# Side-chain substitutions in a minibinder for a Rugamonas protein

The target is a PEP-CTERM protein-sorting domain-containing protein from Rugamonas.

Target sequence: MKTRWLRSLSALLLGLPLAAPLQATEILLNGGFETGDFTGWNVGPNPGAGGCDQPWTVAASGSECQPLGAPVGGFGAYTSLDGSGPLTRTISQSFVLAGLSAATLAWSEAAQVDNFGSLPREFSIDLRDAGNVLIANLYNEAFAAGASTGFGLTAHSLDLSALLAAHVGENLNIAFSTIVPENFAGPAGFLLDAVSLDVTAAVPEPASLPLLAIGAAAAACAARRPRSS

Starting minibinder: MESVRAFKKGGKERFMYKDDDVRILVMILSEDEIKARVNGEEPQTIKAKVVKEGDIAKIEFEYDDKTYELSGKLEEL

In silico complex, binder last:
């Protein structure tokens, strides 16, 4: 009697689908800039003459023109200006995703922006296709005209699960841009660090259809044995 | 609240001024002219009086019927 109960419990446990281990995989290369350069990144447009007109540059510290704190892990991507513009400075990476159940974008940023212009300066994160056409603006931080904005290194995260699941198999690009719309509009500095895109593979479908088919077959076998009634 | 910041970068001498009504970015062009961006408007060349005594710069100019007198130490940025 107890052994038949344990066999029925074992059959129920064997009928449950085995969940595959859910493992997050880092999609981006060198997101913490630990190589001391832009290995793994596409760079451009990235105008700048250096000094206080600093294009995106991997460095251990920011320019003196707008003091910024230290990066995490020894290196970060820095950019700065004083009077430069209009300009856009972009770093990006391309990737292709398989089926997924979760995707999280994370980054850290610091800024010091004195905007004397009439238009906001912006930091934007965009998802783009293989032709660099915008699919979605993932994040936009506006440094308002007339504002002085400063903050130390601050961590951010975004849930991109639904968005990226809709673009499985496509050649995608994630782009990080600073946008300065005006010349002679005051100094700015920005630090980007600790960039990651963690993706979890799709959860396998439960084996519910085979379980229903097995159950239906078992019920049909039971129905065909009238003497056991 | 009023703030004035004076500095120089690449040989160019600048002021940043803000109060409750106006923000002005200034570049000193000569002893009698400045380049100014006022409240984000297009930059203009404005007649000014510029006096320097050592590291201290003083500028006087008129804009929109107001006289601005700014003073500060030109620290390398």
């Amino acid at each position: 009697m107890k052994t038949r109960w344990l066999r029925s419990l074992s059959a129920l446990l064997l009928g449950l689908p085995l969940a595959a281990p859910l493992q997050a995989t880092e999609i981006l290369l060198n997101g913490g800039f630990e190589t001391g350069d832009f290995t793994g990144w596409n760079v451009g447009p990235n105008p700048g003459a250096g000094g206080c007109d600093q294009p995106w540059t991997v460095a251990a510290s920011g320019s003196e023109c707008q003091p910024l704190g230290a990066p995490v892990g020894g290196f970060g991507a820095y950019t700065s200006l004083d009077g430069s513009g209009p300009l856009t400075r972009t770093i990006s990476q391309s990737f292709v995703l398989a089926g997924l159940s979760a995707a999280t974008l994370a980054w850290s940023e610091a800024a010091q922006v004195d905007n004397f212009g009439s238009l906001p300066r912006e930091f934007s994160i965009d998802l783009r296709d293989a032709g660099n056409v915008l699919i979605a603006n993932l994040y936009n931080e506006a440094f308002a005209a007339g504002a002085s904005t400063g903050f130390g290194l601050t961590a951010h995260s975004l849930d991109l699960s639904a968005l990226l699941a809709a673009h499985v198999g496509e050649n995608l690009n994630i782009a990080f841009s600073t946008i300065v719309p005006e010349n002679f509009a005051g100094p700015a500095g920005f630090l980007l660090d600790a960039v990651s895109l963690d993706v979890t593979a799709a959860v396998p479908e439960p084996a519910s259809l085979p379980l229903l088919a097995i159950g239906a077959a078992a019920a049909a076998c039971a129905a065909r044995r009238p003497r056991s009634s | 609240m009023e703030s004035v910041r004076a500095f120089k970068k690449g040989g160019k001498e600048r002021f940043m001024y803000k109060d409750d009504d106006v923000r002005i970015l200034v570049m000193i062009l000569s002893e009698d002219e400045i380049k100014a961006r006022v409240n984000g408007e297009e930059p203009q060349t404005i007649k000014a009086k510029v006096v320097k005594e050592g590291d201290i710069a003083k500028i006087e100019f008129e804009y929109d019927d107001k006289t601005y007198e700014l003073s500060g130490k030109l620290e390398e940025l």

The structures and outcomes described here all come from computer prediction, and none is a laboratory measurement.

1. What does R14→Y do on the binder's second strand? The calculation disfavors it relative to the parent, the best design so far, which for now is the starting sequence. R14 forms a salt bridge with the target's D82, whereas the tyrosine variant has no reliable bound arrangement. The missing charge or the bulky ring could be responsible.

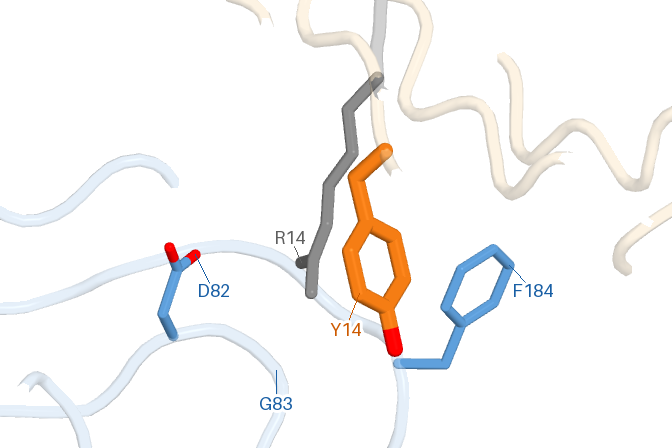
R14→Y, with the old side chain in gray, the new one in orange, and target residues D82, G83 and F184 in blue. Dashes in these pictures mark polar contacts in a single prediction; the text follows the consensus of the predictions, so the two can differ.

2. How does R23→Q fare on the third strand? It is predicted to weaken binding. R23 lies against the target's F116 and G146 and hydrogen-bonds to the backbone of G117. Glutamine can also donate hydrogen bonds but is shorter and neutral, so it may not reach. The model cannot place this variant with confidence.

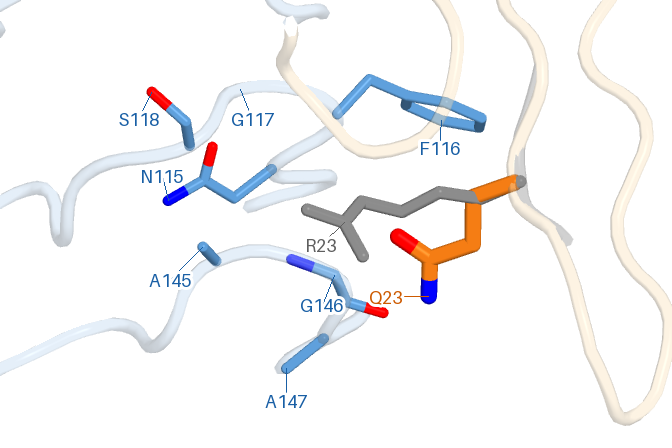
R23→Q, overlaid on the parent's pose near target residues F116, G117 and G146.

3. And a hydrophobic residue there, R23→I? This variant is expected to be a much weaker binder, and its position on the target is again uncertain. Isoleucine's short, branched side chain cannot donate a hydrogen bond to G117. A greasy surface alone appears to be a poor replacement for arginine's long stem and polar tip.

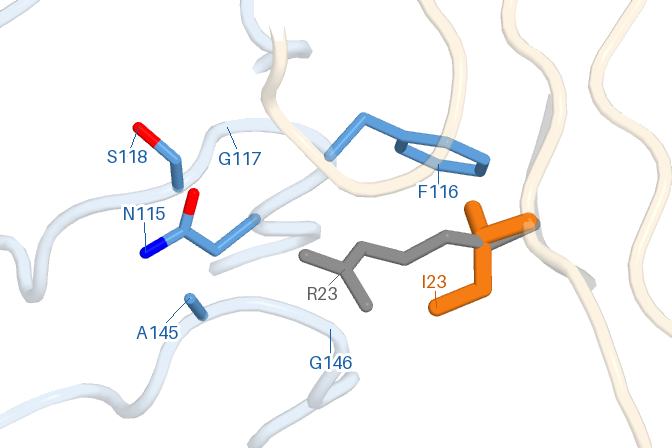
R23→I, overlaid on the parent's pose beside target residues F116, G117 and G146.

4. What happens with R5→H on the first strand? Predicted binding is about the same, and the parent stays. R5 makes a salt bridge with the target's D114, while histidine keeps no consistent contact. That bridge seems to contribute little, as is often the case when charge pairs must compete with water.

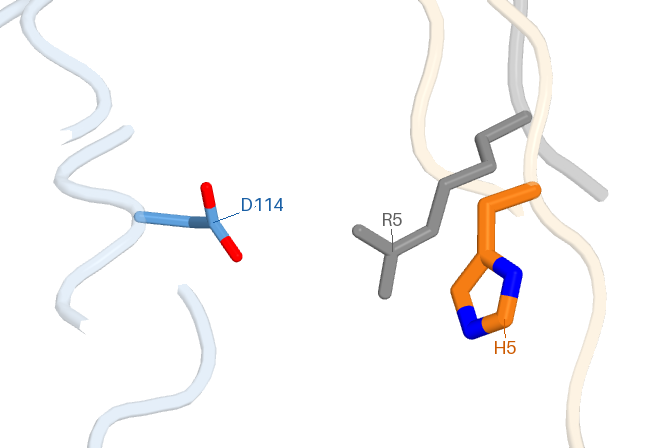
R5→H next to the target's D114.

5. What is the effect of L25→I on the third strand? It is predicted to impair binding severely. L25 nestles against the target's F116, F184 and A185, a hydrophobic patch, but the isoleucine variant yields no dependable complex. The two side chains are isomers, which suggests that shape matters here: isoleucine branches closer to the backbone.

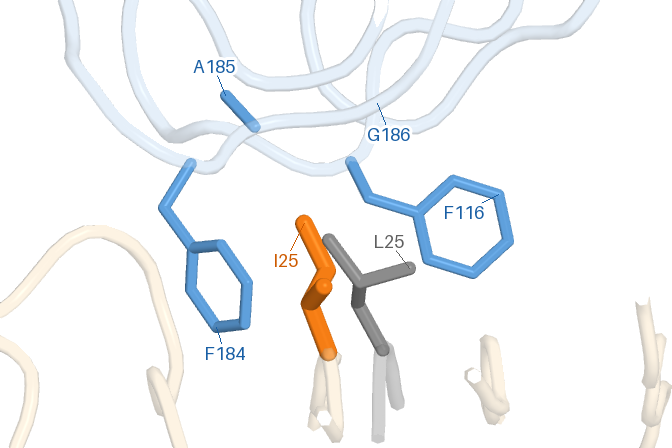
L25→I among target residues F116, F184, A185 and G186.

6. What about the smaller L25→V? The calculation strongly disfavors it and finds no convincing binding mode. Valine shares isoleucine's early branch and is a carbon shorter. Both results fit the idea that leucine's forked end is needed to fill the space by the target's two phenylalanines.

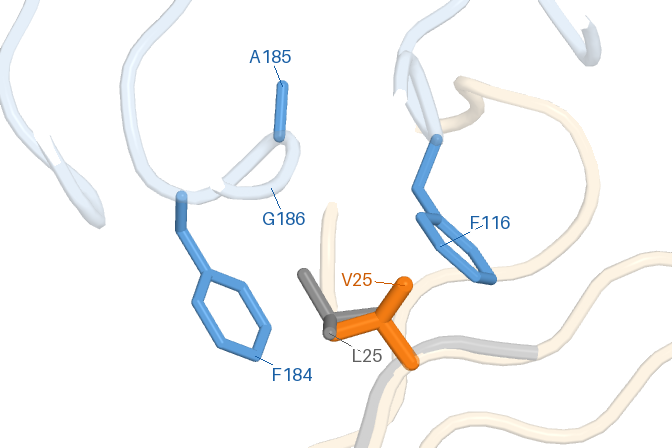
L25→V, overlaid on the parent's pose with target residues F116, F184 and A185.

7. How does K18→R on the second strand compare? The variant is predicted to bind more tightly and becomes the parent. Like lysine, arginine rests on the target's F116 and hydrogen-bonds to the G146 backbone. It gives up a hydrogen bond to S148 and forms a salt bridge with D114, which the binder's R5 loses. Its broad charged tip probably lets it serve the acid and the backbone together.

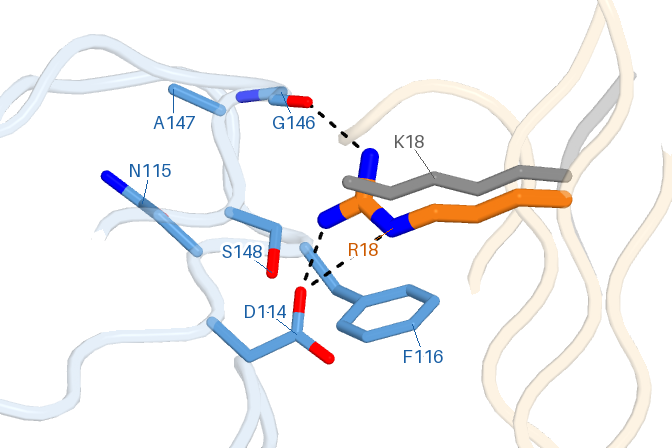
K18→R with target residues D114, F116, G146 and S148.

8. What follows from G40→E, in a binder loop? Binding is predicted to weaken sharply. G40 only grazes the target's F116, G117, S118 and E182, and with glutamate the model settles on no clear docking position. The new side chain might crowd the target's loop, or its charge might repel E182.

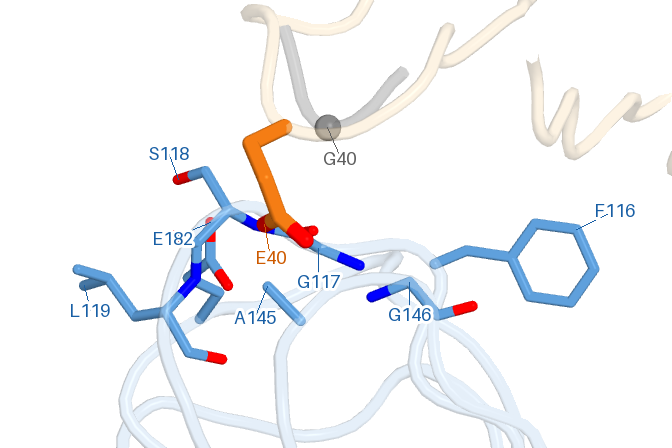
G40→E, overlaid on the parent's pose near target residues F116, G117, S118 and E182.

9. How does the uncharged G40→M behave? It too is expected to be a far weaker binder, with no trustworthy placement. Methionine is flexible and neutral, so repulsion from the target's E182 cannot be the general explanation. A shortage of room where glycine skims the target would fit both variants.

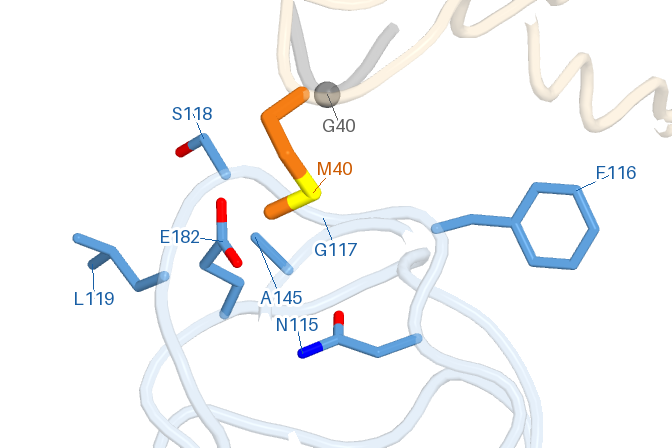
G40→M, overlaid on the parent's pose near target residues F116, G117, S118 and E182.

10. And a polar ring, G40→H? The calculation disfavors this heavily as well, leaving the complex poorly defined. Histidine's capacity for hydrogen bonding brings no evident help. Besides taking up the least space, glycine allows backbone angles that other residues find costly, and the binder's loop may depend on them.

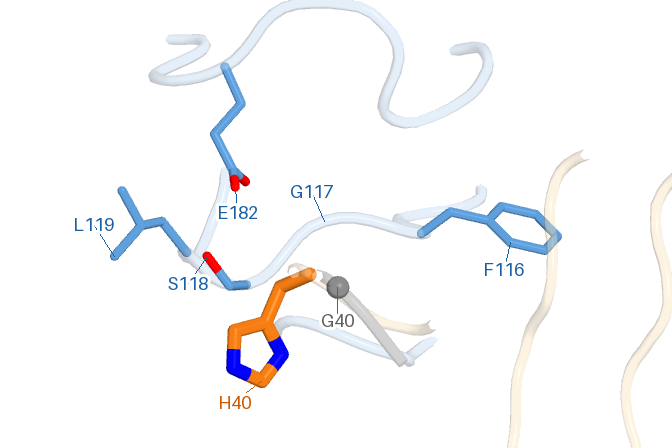
G40→H, overlaid on the parent's pose beside target residues F116, G117, S118 and E182.

11. Back on the second strand, what does R18→L do? It is predicted to impair binding greatly. The salt bridge to the target's D114 and the hydrogen bond to G146 disappear, and leucine only brushes F116, where arginine sat snugly. The position appears to call for length and a polar end, which both lysine and arginine supply.

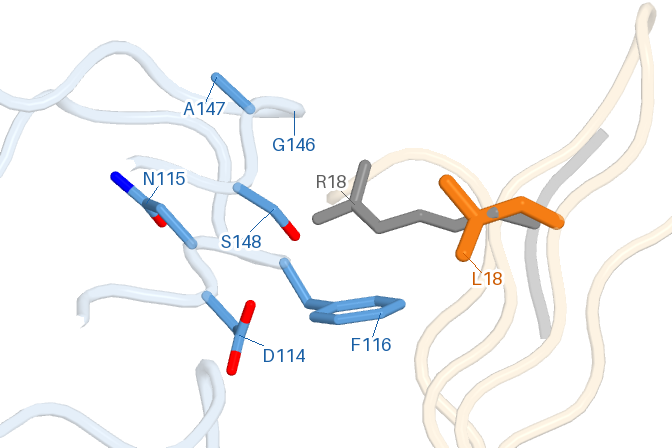
R18→L with target residues D114, F116 and G146.

12. What difference does a hydroxyl make in F7→Y, on the first strand? It is predicted to strengthen binding, and this variant is the new parent. F7 hardly reaches the target's D82, whereas tyrosine both presses against it and hydrogen-bonds to it. The binder's K9 stops packing on D82, but the exchange seems worthwhile, since a phenolic hydroxyl is a good donor for a carboxylate.

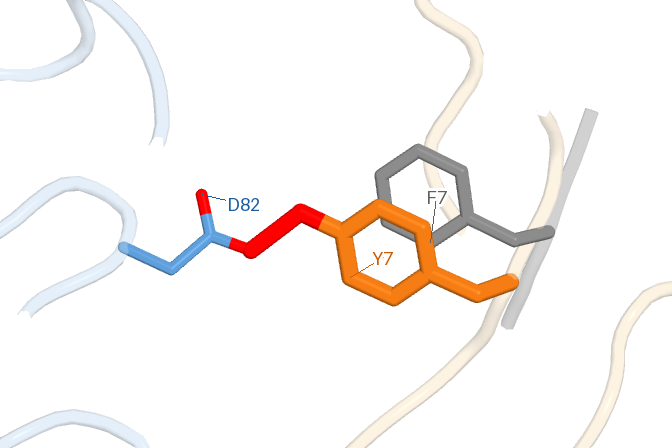
F7→Y beside the target's D82.

13. How does a small polar residue fare, in R18→S? This variant is predicted to bind more weakly. Arginine's contacts with the target's D114 and F116 go, and serine makes no lasting ones. Elsewhere on the binder, R5 regains its bridge to D114, M16 packs on D114 and K9 hydrogen-bonds to the E64 backbone, while R23 loses its bond to G117. The new contacts may explain why the predicted penalty is milder than for leucine.

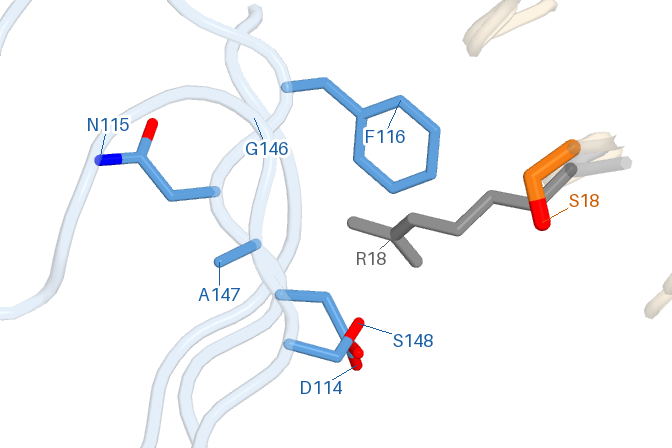
R18→S with target residues D114, F116 and G146.

14. What comes of R23→K, which keeps the positive charge? The calculation disfavors it. Lysine still lies along the target's F116 and G146 but lacks the hydrogen bond to the G117 backbone. Taken with the glutamine and isoleucine variants, this suggests that the site wants the particular reach and geometry of arginine's tip.

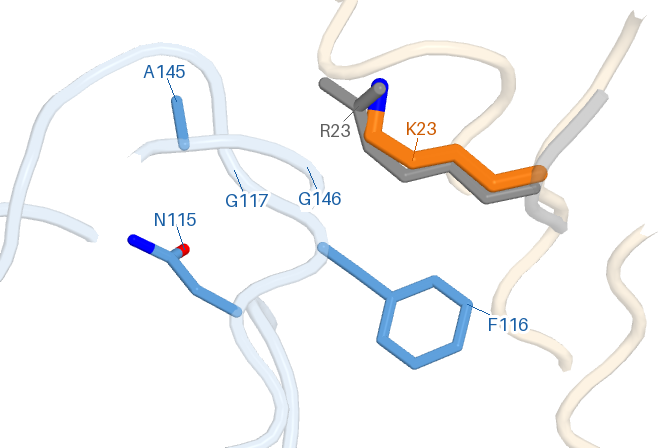
R23→K against target residues F116, G117 and G146.

15. What does the aromatic G40→Y bring to the loop? It is predicted to weaken binding substantially. Tyrosine does pack against the target's G117 and S118, which glycine only skims, but the binder shifts. Y7 loses its hydrogen bond to D82, R14 its bond to the D82 backbone, and K9 its contact with C52. Making room for a side chain here apparently disturbs other parts of the interface.

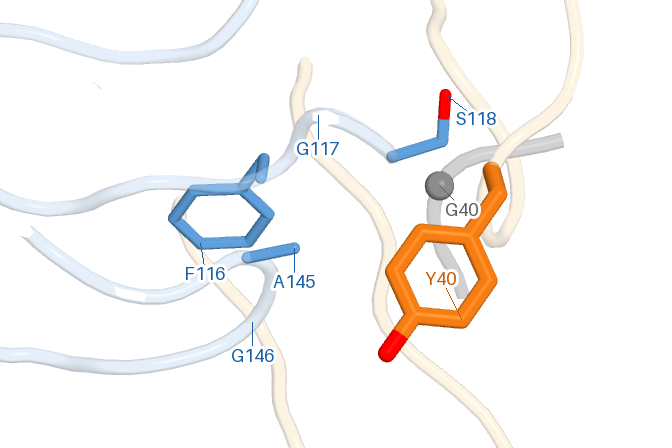
G40→Y with target residues F116, G117 and S118.

16. What happens with R14→V? Predicted binding is essentially unchanged, and the parent is kept. In this parent R14 packs on the target's D82, forms a salt bridge with it and hydrogen-bonds to its backbone, yet valine has no persistent contact. Lost charge alone is therefore a doubtful explanation for R14→Y. The ring may have fitted badly, or Y7, absent then, may now hold D82 well enough.

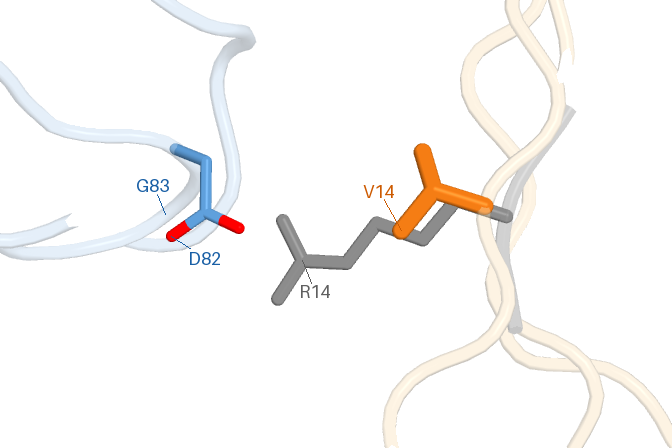
R14→V near target residues D82 and G83.

17. How does P43→T, in a binder loop, turn out? The variant is expected to be a weaker binder. Proline and threonine both touch the target's F184, so the contacts do not explain the difference. Proline's ring may hold the loop in shape or sit better against an aromatic face.

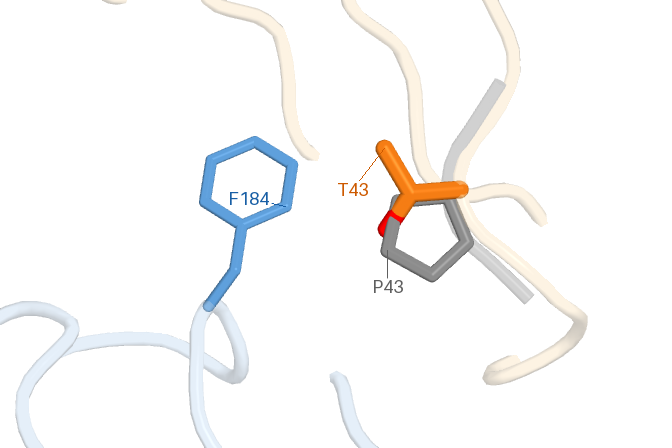
P43→T against the target's F184.

18. What is the result of Y17→W on the second strand? It is predicted to improve binding, and the substitution is kept. Both residues make only glancing contact with the target's F116, though the binder's Y7 now also packs on C65. Any benefit is probably indirect, perhaps through the larger ring adjusting the binder's own sheet.

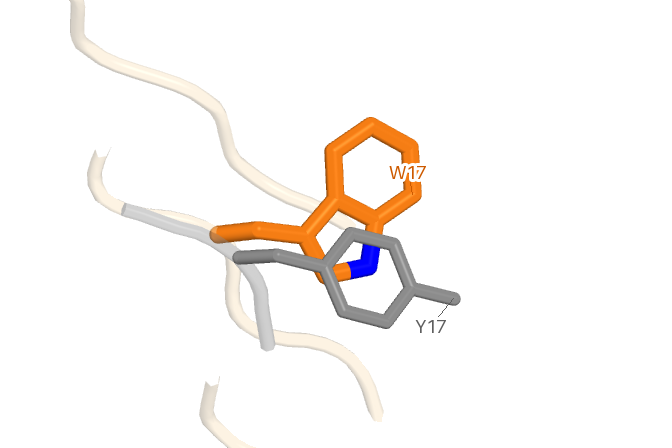
Y17→W, with no target residue close enough to be drawn.

The best design carries K18→R, F7→Y and Y17→W. It is predicted to bind much more tightly than the starting minibinder, and its interface is modelled with confidence.

Final sequence: MESVRAYKKGGKERFMWRDDDVRILVMILSEDEIKARVNGEEPQTIKAKVVKEGDIAKIEFEYDDKTYELSGKLEEL

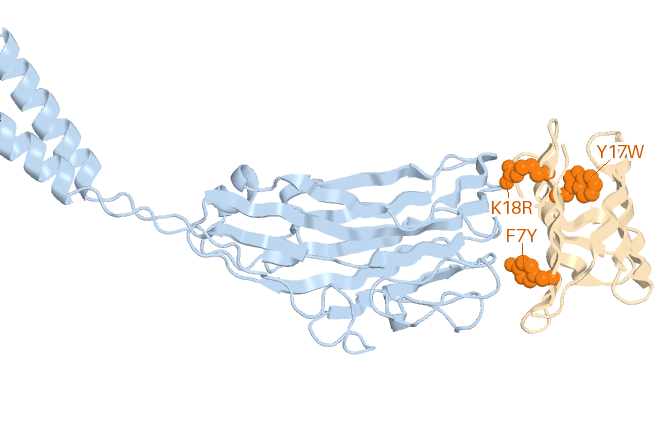
The final complex, with the target in pale blue, the binder in pale orange, and the side chains changed by F7→Y, Y17→W and K18→R as orange spheres.

For this target, the predictions favor a close fit around its F116 and F184. Binder position 25 touches both and prefers leucine, while proline is favored over threonine at 43, beside F184. The binder's M16 also packs on F116, and M27, K35 and R37 on F184, with R37 adding a salt bridge to E182. Those positions were not varied, so their importance is untested.

Around that patch, the calculation favors long side chains with hydrogen-bond donors at their ends. Arginine at binder position 18 reaches the target's D114 and G146, arginine at 23 reaches the G117 backbone, and tyrosine at 7 engages D82. Tryptophan is preferred to tyrosine at 17 despite scant contact. R5 and R14 look less essential, having tolerated histidine and valine respectively, though tyrosine at 14 is disfavored.

The substitutions that the predictions argue against most strongly are isoleucine or valine at binder position 25, short hydrophobic residues at 18 or 23, and every replacement tried for the glycine at 40.